Researcher: The target is a glutathione S-transferase from Mycobacteriales, possibly one domain of it: MSGVSRLTSGVLQGGEPPAGSGTDTGVMQSRDADAAELLHMCSIEDWARARALGEHRPTSLAESGFIHLSAPYQIHLPANRLYRGRCDLVVLSVALNLLDCPVRWEPGVPSDPESMLFPHLYGPLPIAAVNSVANFRPGPDGFFEPLAQTTY

The starting design is a 70-residue minibinder: SLEEEIEVLKRRLKQYKADINWAKRVLKNPEKLFPSTLKEIQEALKRDKKAYKETKKKYKKAKKELKKQQ

Backbone model:
């Protein structure tokens, strides 16, 4: 409840949660938000380009001023909506505390008030903020499934 | 089993329909979308409409086959 409620209600960076309990109680606290992993999906080619340049600047950044990110429970939604069936995607695990630019939780598109909130990074994604990279492949019927949450 | 296939197909039809409806809703105001986003959504809608039709045919065929086996 608290984790989802907090994700839907505000700007994560601007409302940095207080230090508190971990994820084992089902209550989302500032420590969970600080340790929370944000995800970005892009093509293998775009990731290779970003590594060579030291930062990732997708076309959406130039056009909209932000990069689309997702919480782990969200990533399959934009993947299915926009990229169903693609086999050339990777998921970047992004450390929120290593980003140079603010993250705001906003509707996925500006004119969709029914949208759940997604994290938007208002600036380039530095390579130093990427903790891991994994292939992100759909199942046999082209659908992406929710990512399993890692626990300690 | 045929019953399991029918259940998966039924679930996929709901997923396609939800994504198609989302795309149609957003595309009602295309002037509020940046060009690359508009293009991505238009392409996704076209892909999903085709896939929905194909999946619906498979679903109807599977249901007809199940009725024969009963």
């Amino acid at each position: 409840m608290s984790g989802v409620s907090r994700l839907t209600s505000g700007v994560l960076q601007g409302g940095e949660p207080p230090a508190g309990s971990g994820t084992d109680t089902g209550v989302m606290q500032s420590r969970d938000a600080d340790a929370a992993e944000l995800l970005h999906m892009c093509s293998i080619e775009d990731w290779a380009r970003a590594r060579a340049l030291g930062e990732h600047r997708p076309t959406s950044l130039a056009e909209s001023g932000f990069i689309h990110l997702s919480a782990p429970y969200q990533i399959h939604l934009p993947a299915n909506r926009l990229y169903r069936g693609r086999c050339d995607l990777v998921v970047l695990s992004v450390a929120l505390n290593l980003l140079d630019c603010p993250v705001r939780w906003e509707p996925g598109v500006p004119s969709d008030p029914e949208s759940m909130l997604f994290p938007h990074l208002y600036g380039p994604l530095p390579i130093a903020a990427v903790n891991s990279v994994a292939n992100f492949r759909p199942g046999p019927d082209g659908f992406f499934e929710p990512l399993a949450q890692t626990t300690y | 089993s045929l019953e399991e296939e029918i259940e998966v197909l039924k679930r996929r039809l709901k997923q396609y329909k939800a994504d198609i409806n989302w795309a149609k809703r957003v595309l009602k105001n295309p002037e509020k979308l940046f060009p690359s986003t508009l293009k991505e959504i238009q392409e996704a809608l076209k892909r999903d409409k085709k896939a929905y039709k194909e999946t619906k045919k498979k679903y109807k065929k599977a249901k007809k086959e199940l009725k024969k086996q009963q």

Where does it sit?

Modeller: The target site includes helical residues Glu63, Ser64 and Asn80 to Tyr83, and loop residues Arg84, Val109 to Asp112, Asp141, Phe143 and Glu145. The binder meets it with two helices and their connecting loop. The structures and outcomes are all predictions, with no measurements behind them. Each mutant is made from, and compared with, the best design so far, called the template.

Researcher: Binder Val8, in helix 1, has no steady target contact. Does Val8→Leu bind more tightly or more loosely?

Modeller: Neither; it is predicted to bind about as well, so the template stays. Leucine only grazes target Asp141, probably too marginal a contact to matter.

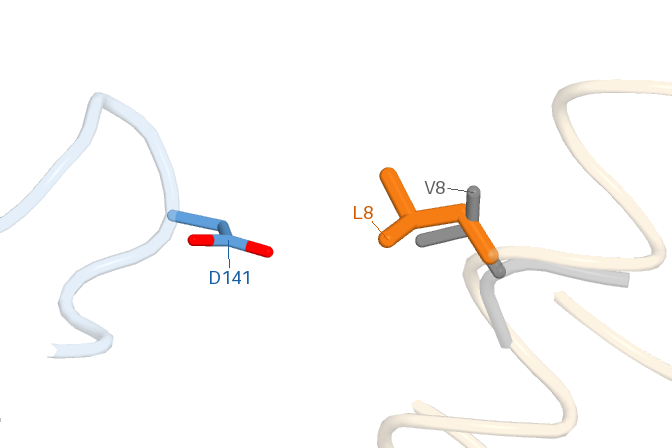
Val8→Leu by target Asp141, with the old side chain gray, the new one orange and the target blue. The close-ups each come from a single predicted structure, whose polar contacts are dashed; the description keeps to bonds found in a majority of the models.

Researcher: How does Arg47→Met alter the interaction?

Modeller: Binder Arg47, in helix 2, hydrogen-bonds to the backbone of target Asn80, Arg81 and Leu82, and lies against target Arg84 despite their like charges. The replacement greatly diminishes the predicted interaction, and no reliable pose emerges. Methionine is long but cannot donate those hydrogen bonds, which may anchor the helix.

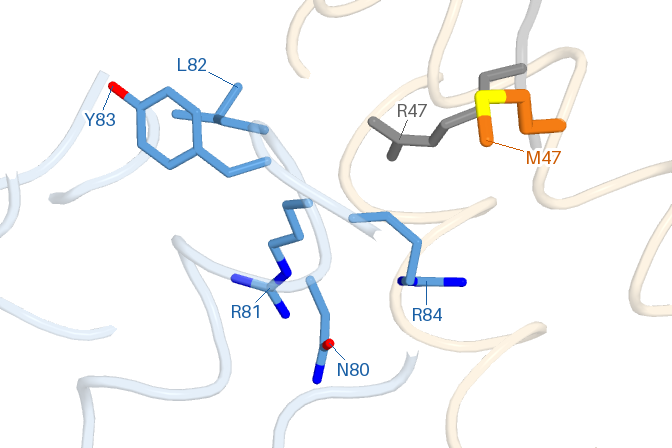
Arg47→Met with target residues Asn80 to Arg84.

Researcher: Binder Tyr16, in helix 1, rests against target Arg84 and Phe143. Is Tyr16→Glu an upgrade?

Modeller: No, a large predicted downgrade. Glutamate still touches Phe143 and even forms a salt bridge with Arg84. The ion pair may not repay the cost of drawing a charge out of water beside an aromatic ring.

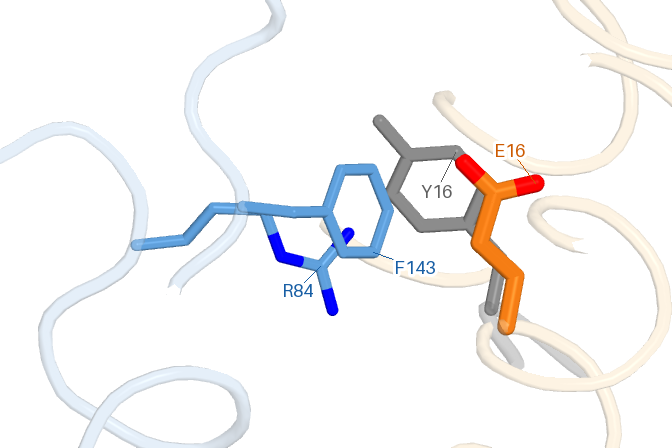
Tyr16→Glu with target Arg84 and Phe143.

Researcher: Binder Arg12, a turn earlier, forms salt bridges with target Asp141 and Glu145 and touches Phe143. Does Arg12→Lys tighten or loosen binding?

Modeller: It loosens predicted binding. Lysine contacts Asp141 and Phe143 but makes neither salt bridge. Positive charge alone seems insufficient without arginine's longer reach and broad guanidinium group.

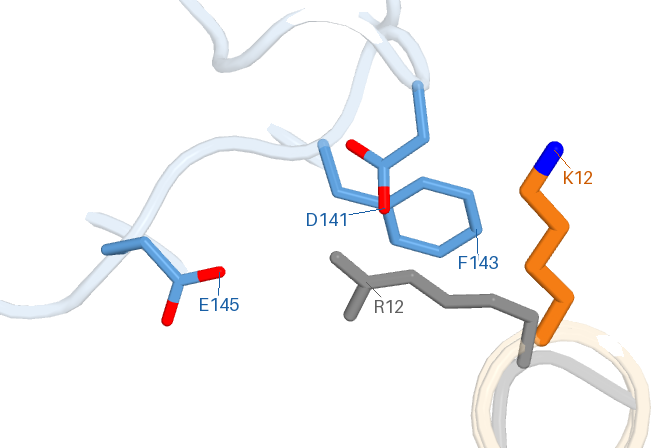
Arg12→Lys with target Asp141, Phe143 and Glu145.

Researcher: Binder Gln15, in helix 1, also touches target Phe143. What does Gln15→Glu do to the interaction?

Modeller: The computed interaction is enhanced, and this mutant becomes the template. Glutamate keeps the Phe143 contact, while binder Ala44 now meets target Leu82. No new salt bridge appears, and the local contacts do not explain the gain.

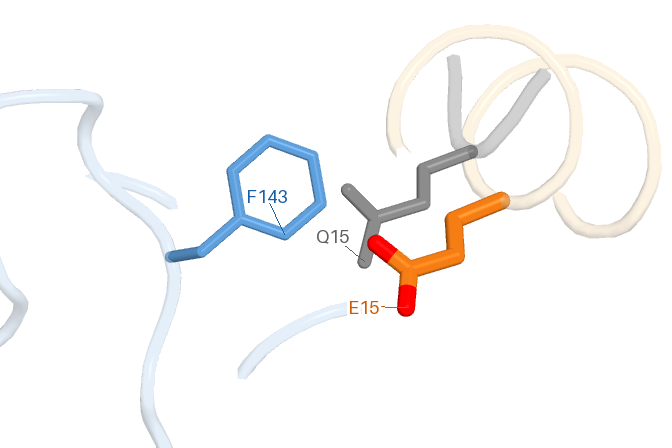
Gln15→Glu beside target Phe143.

Researcher: Is Tyr16→Leu an upgrade, trading the binder's ring against target Arg84 and Phe143 for an aliphatic side chain?

Modeller: No, it is modelled as a large downgrade on this template, and the binder cannot be placed with confidence. The ring's broad face may help hold this version of the interface together.

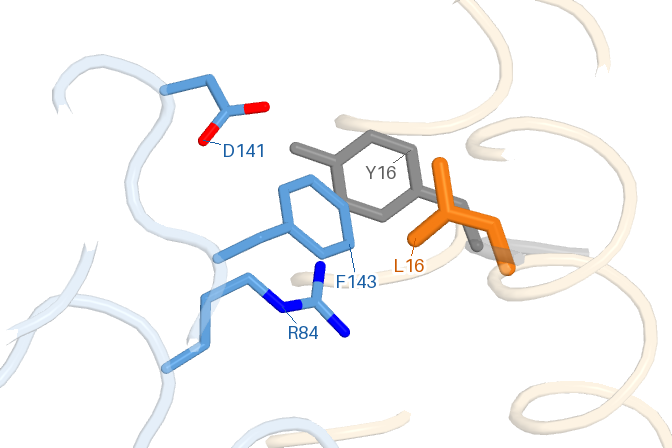
Tyr16→Leu with target Arg84, Asp141 and Phe143.

Researcher: Does the Trp22→Tyr mutant hold the target more tightly or more loosely?

Modeller: Binder Trp22, in helix 1, lies against target Arg81 and Leu82 and hydrogen-bonds to Asp112. The mutant is expected to bind far more loosely and has no dependable pose. Tyrosine is also aromatic and can donate a hydrogen bond, so the indole's size and shape probably matter.

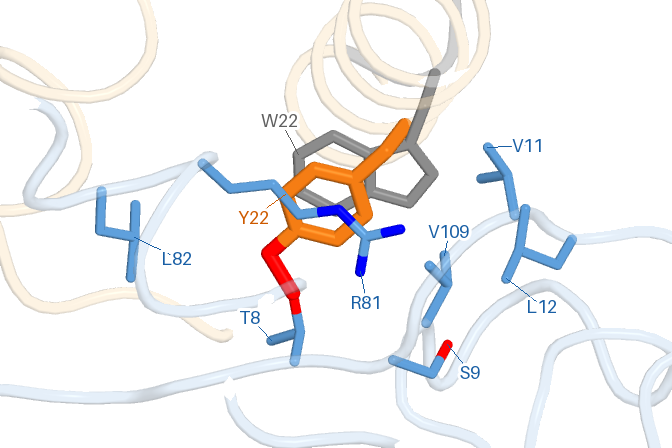
Trp22→Tyr with target residues including Arg81, Leu82 and Val109.

Researcher: How do Tyr16→Leu and Ile41→Leu together alter the interaction?

Modeller: Binder Tyr16 contacts target Arg84 and Phe143, while binder Ile41, in helix 2, just brushes target Leu82. The predicted interaction is diminished. The binder adopts a different pose, where its Leu16 has no steady contact and its Leu41 grazes target Pro146. Losing the ring plausibly contributes, given the result for Tyr16→Leu alone.

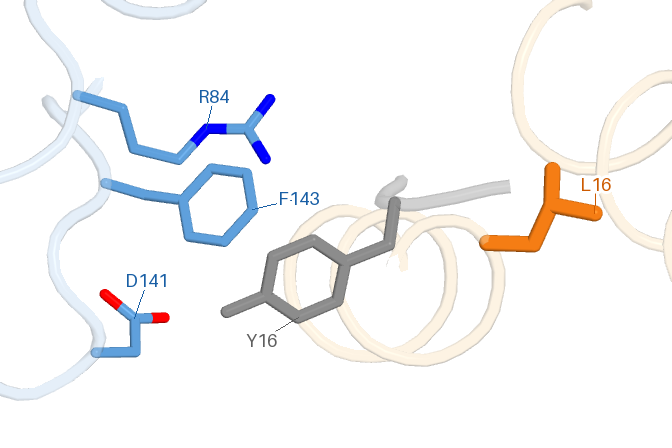
Tyr16→Leu from this pair, with target Arg84, Asp141 and Phe143.

Researcher: Is Ala23→Thr with Thr37→Met an upgrade?

Modeller: Binder Ala23, in helix 1, has no steady target contact, and binder Thr37, in helix 2, skims target Glu63. The pair is a predicted downgrade. Thr23 remains unengaged, and Met37 lightly touches target Glu63 and His68. Binder Asn29 gains a hydrogen bond and packing with target Ser111. However, hydrogen bonds from binder Trp22 to target Asp112 and from the binder's Ser36 backbone to Glu63 disappear, as does packing of binder Glu40 against target Tyr83. Those losses may outweigh the gain, though neither replacement can be singled out.

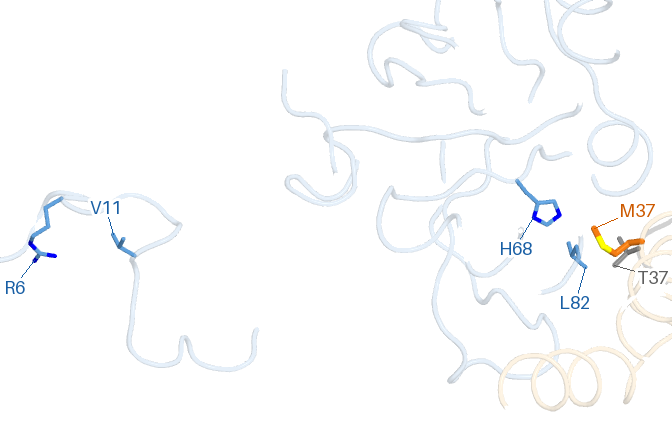
Thr37→Met with target Arg6, Val11, His68 and Leu82.

Researcher: Binder Arg47 bonds to the target backbone from Asn80 to Leu82 and leans on Arg84. Is binding tighter or looser with Arg47→Ile?

Modeller: Far looser, by prediction. Isoleucine finds no steady contact and the pose shifts. Binder Asp19 and Trp22 lose their packing against target Arg81 and Leu82 respectively, and binder Ser36 loses its backbone bond to target Glu63. As with methionine, a nonpolar side chain apparently cannot replace arginine's polar tip.

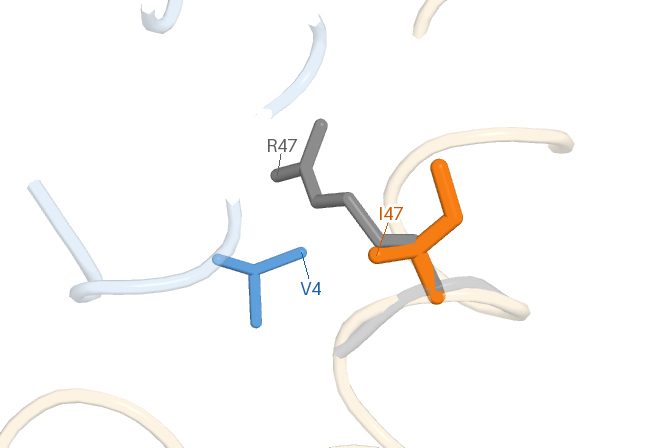
Arg47→Ile near target Val4, with the old binder laid onto the new pose.

Researcher: Binder Leu33, in the loop, lightly touches target Val109 and Ser111. How does Leu33→Phe affect the interaction?

Modeller: It is greatly diminished in the model, leaving no convincing pose. A light contact need not mean spare room: the rigid ring may crowd the target or reshape the binder's loop.

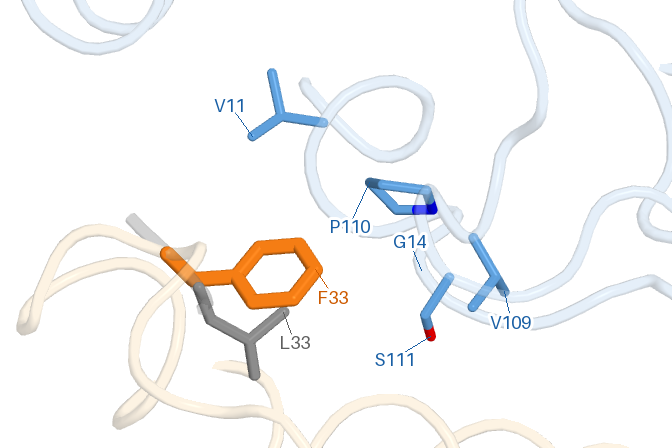
Leu33→Phe with target residues including Val109, Pro110 and Ser111.

Researcher: Binder Pro35, at the start of helix 2, just reaches target Glu63. Is Pro35→Tyr an upgrade?

Modeller: No, a large computed downgrade. Tyrosine makes no lasting contact, and the pose moves. Binder Trp22 loses its hydrogen bond to target Asp112, binder Lys32 leaves target Ser111, and the binder's Ser36 backbone releases Glu63. Proline's constrained backbone may set the geometry where loop becomes helix.

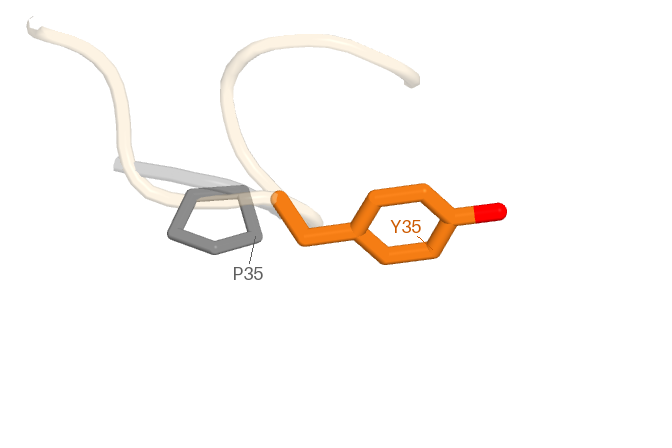
Pro35→Tyr, with the old binder laid onto the new pose and no target residue close enough to draw.

Researcher: Do Ser36→Pro and Asp48→Ala together make binding tighter or looser?

Modeller: Both sit in helix 2. Binder Ser36 hydrogen-bonds to target Glu63 through side chain and backbone, and binder Asp48 forms a salt bridge with target Arg84. Predicted binding is far looser, with no trustworthy placement. Proline has neither a hydroxyl nor a backbone NH, and alanine has no charge, so either loss or both could be responsible.

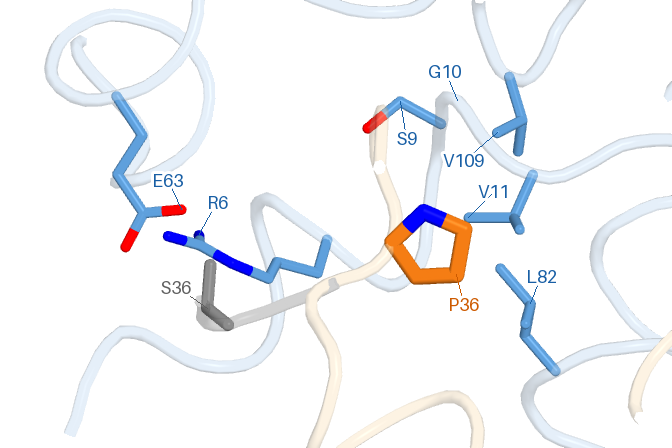
Ser36→Pro laid onto the earlier design's pose, with target residues including Glu63, Leu82 and Val109.

Researcher: How does the interaction change with Phe34→Ala and Glu40→Leu?

Modeller: Binder Phe34, in the loop, rests on target Glu63 and Ser64. Binder Glu40, in helix 2, touches and hydrogen-bonds to target Tyr83. The predicted interaction is enhanced, and both replacements join Glu15 in the template. Ala34 still contacts Glu63, while Leu40 nestles against target Leu82 and Tyr83. Binder Leu33 settles onto target Val109, though binder Ala44 leaves Leu82. Leucine plausibly suits that hydrophobic patch, and alanine may give the loop room, but their contributions cannot be separated.

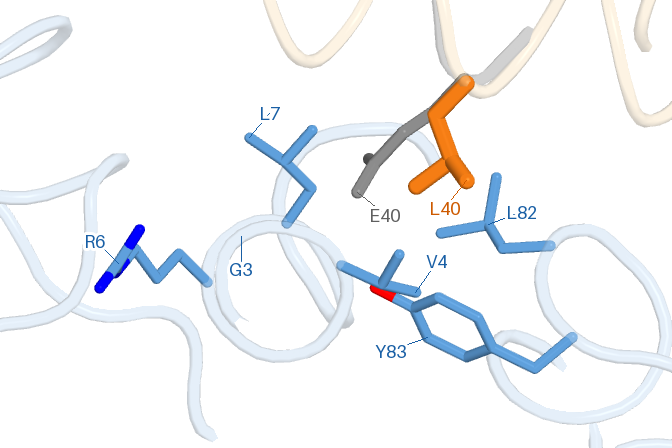
Glu40→Leu with target residues including Leu7, Leu82 and Tyr83.

Researcher: Is Trp22→Met with Arg25→Ala an upgrade?

Modeller: In this template, binder Trp22 lies against target Arg81 and Leu82, and binder Arg25, also in helix 1, pairs with target Asp112. The mutant is a large predicted downgrade, without a reliable pose. It removes both a broad ring and a salt bridge, which together probably secure this end of the helix.

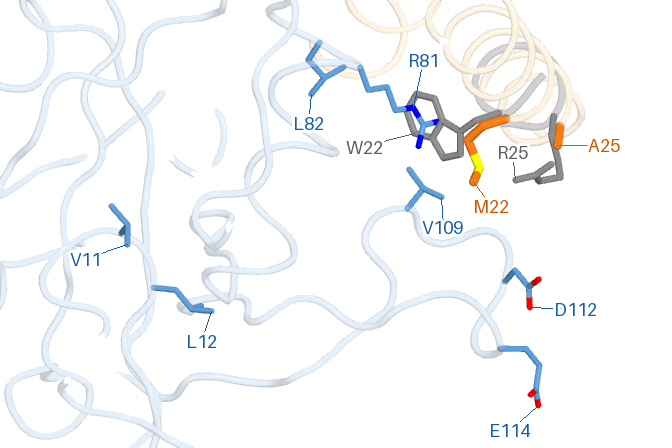
Trp22→Met and Arg25→Ala with target residues including Arg81, Leu82 and Asp112.

Researcher: Does Asp19→Ile with Ala23→Thr bind more tightly or more loosely?

Modeller: Binder Asp19, in helix 1, sits against target Arg81 and forms salt bridges with it and Arg84; binder Ala23 has no steady partner. The mutant is predicted to bind far more loosely. In a shifted pose, Ile19 touches target Asn80 and Arg81, and Thr23 stays unengaged. Target Leu82 gains binder Ile41 but loses binder Trp22, while binder Leu33 and Arg47 lose packing with target Val109 and Arg84 respectively. Removing the acid between two arginines is a likely cause, though it is not isolated.

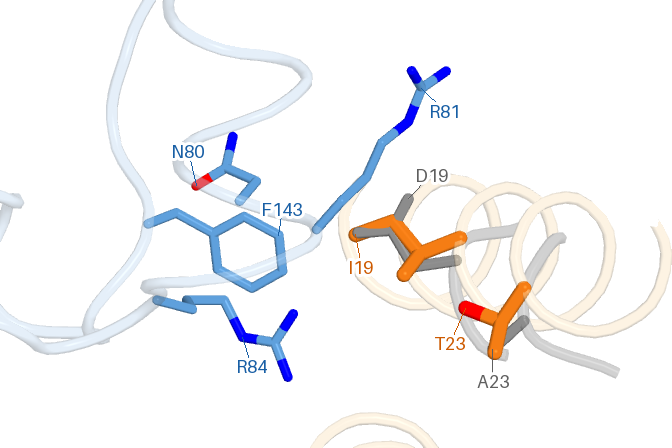
Asp19→Ile and Ala23→Thr with target Asn80, Arg81, Arg84 and Phe143.

Researcher: What do Leu40→Ile and Arg47→Met do to the interaction?

Modeller: Binder Leu40 contacts target Leu82 and Tyr83, while binder Arg47 bonds to the Leu82 backbone and lies along target Arg84. The modelled interaction is greatly diminished, and the pose becomes uncertain. Arg47→Met was damaging alone on the starting design and may suffice to explain this, leaving isoleucine's effect unknown.

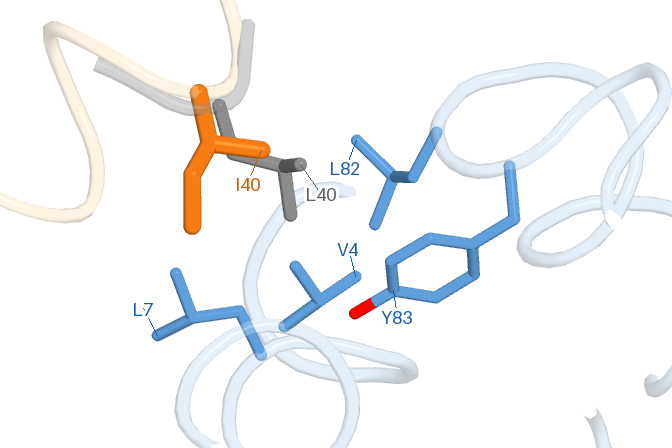
Leu40→Ile laid onto the earlier design's pose, with target Val4, Leu7, Leu82 and Tyr83.

Researcher: Is Tyr16→Leu with Ala51→Ser an upgrade?

Modeller: Binder Tyr16 still meets target Arg84 and Phe143, and binder Ala51, in helix 2, has no steady target contact. The prediction is more of a sidegrade, so the template stays. Leu16 keeps both contacts, and Ser51 gains none. Leucine's earlier penalty thus seems to depend on context. The replacements at binder positions 34 and 40 may steady the pose enough to tolerate it, although Ser51 could also play a part.

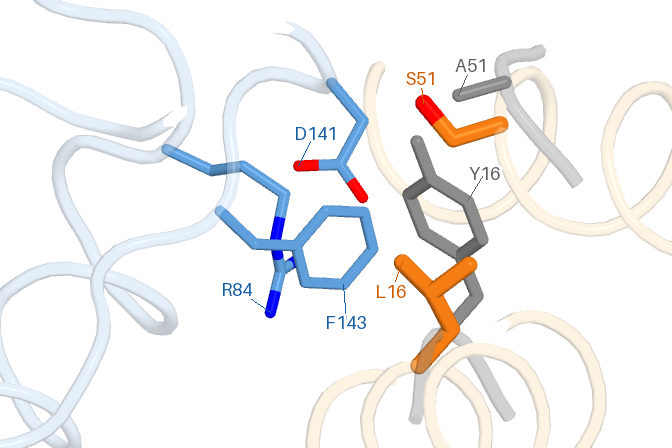
Tyr16→Leu and Ala51→Ser with target Arg84, Asp141 and Phe143.

Researcher: Which design is best overall?

Modeller: The template carrying Gln15→Glu, Phe34→Ala and Glu40→Leu. It is predicted to bind far better than the start, with a confidently modelled interface: SLEEEIEVLKRRLKEYKADINWAKRVLKNPEKLAPSTLKLIQEALKRDKKAYKETKKKYKKAKKELKKQQ

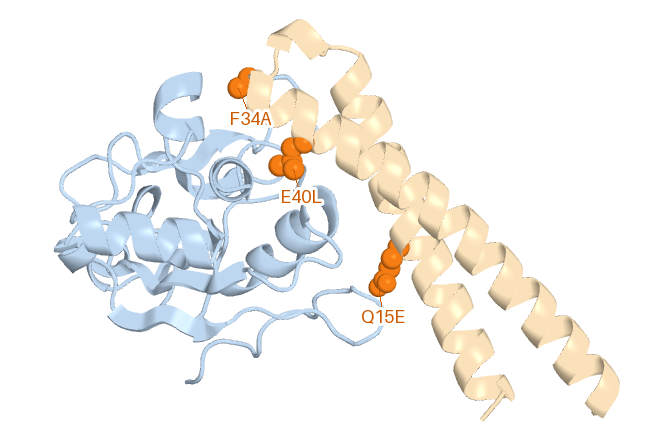
The final complex, target pale blue and binder pale orange, with side chains that differ from the start as orange spheres.

Researcher: What does this target want from a binder?

Modeller: The predictions favor well-placed charges: binder Arg12 for target Asp141 and Glu145, binder Asp19 for target Arg81 and Arg84, and binder Arg47 for the target backbone at Leu82. Binder Arg25 and Asp48 add salt bridges to target Asp112 and Arg84, though the evidence for them, as for Asp19, comes from paired replacements.

For packing, they favor binder Trp22 against target Arg81 and Leu82, and binder Glu15 and Tyr16 beside target Phe143, with leucine at 16 tolerated in only one setting. They also favor hydrophobic binder Leu40 against target Leu82 and Tyr83, combined with a small residue, alanine, at binder position 34. Around the binder's loop, they keep Leu33 on target Val109, and Pro35 and the hydrogen-bonding Ser36 by target Glu63.

On the binder, they argue against nonpolar replacements at 47, lysine at 12, an acid at 16, smaller side chains at 22, and aromatic rings at 33 or 35.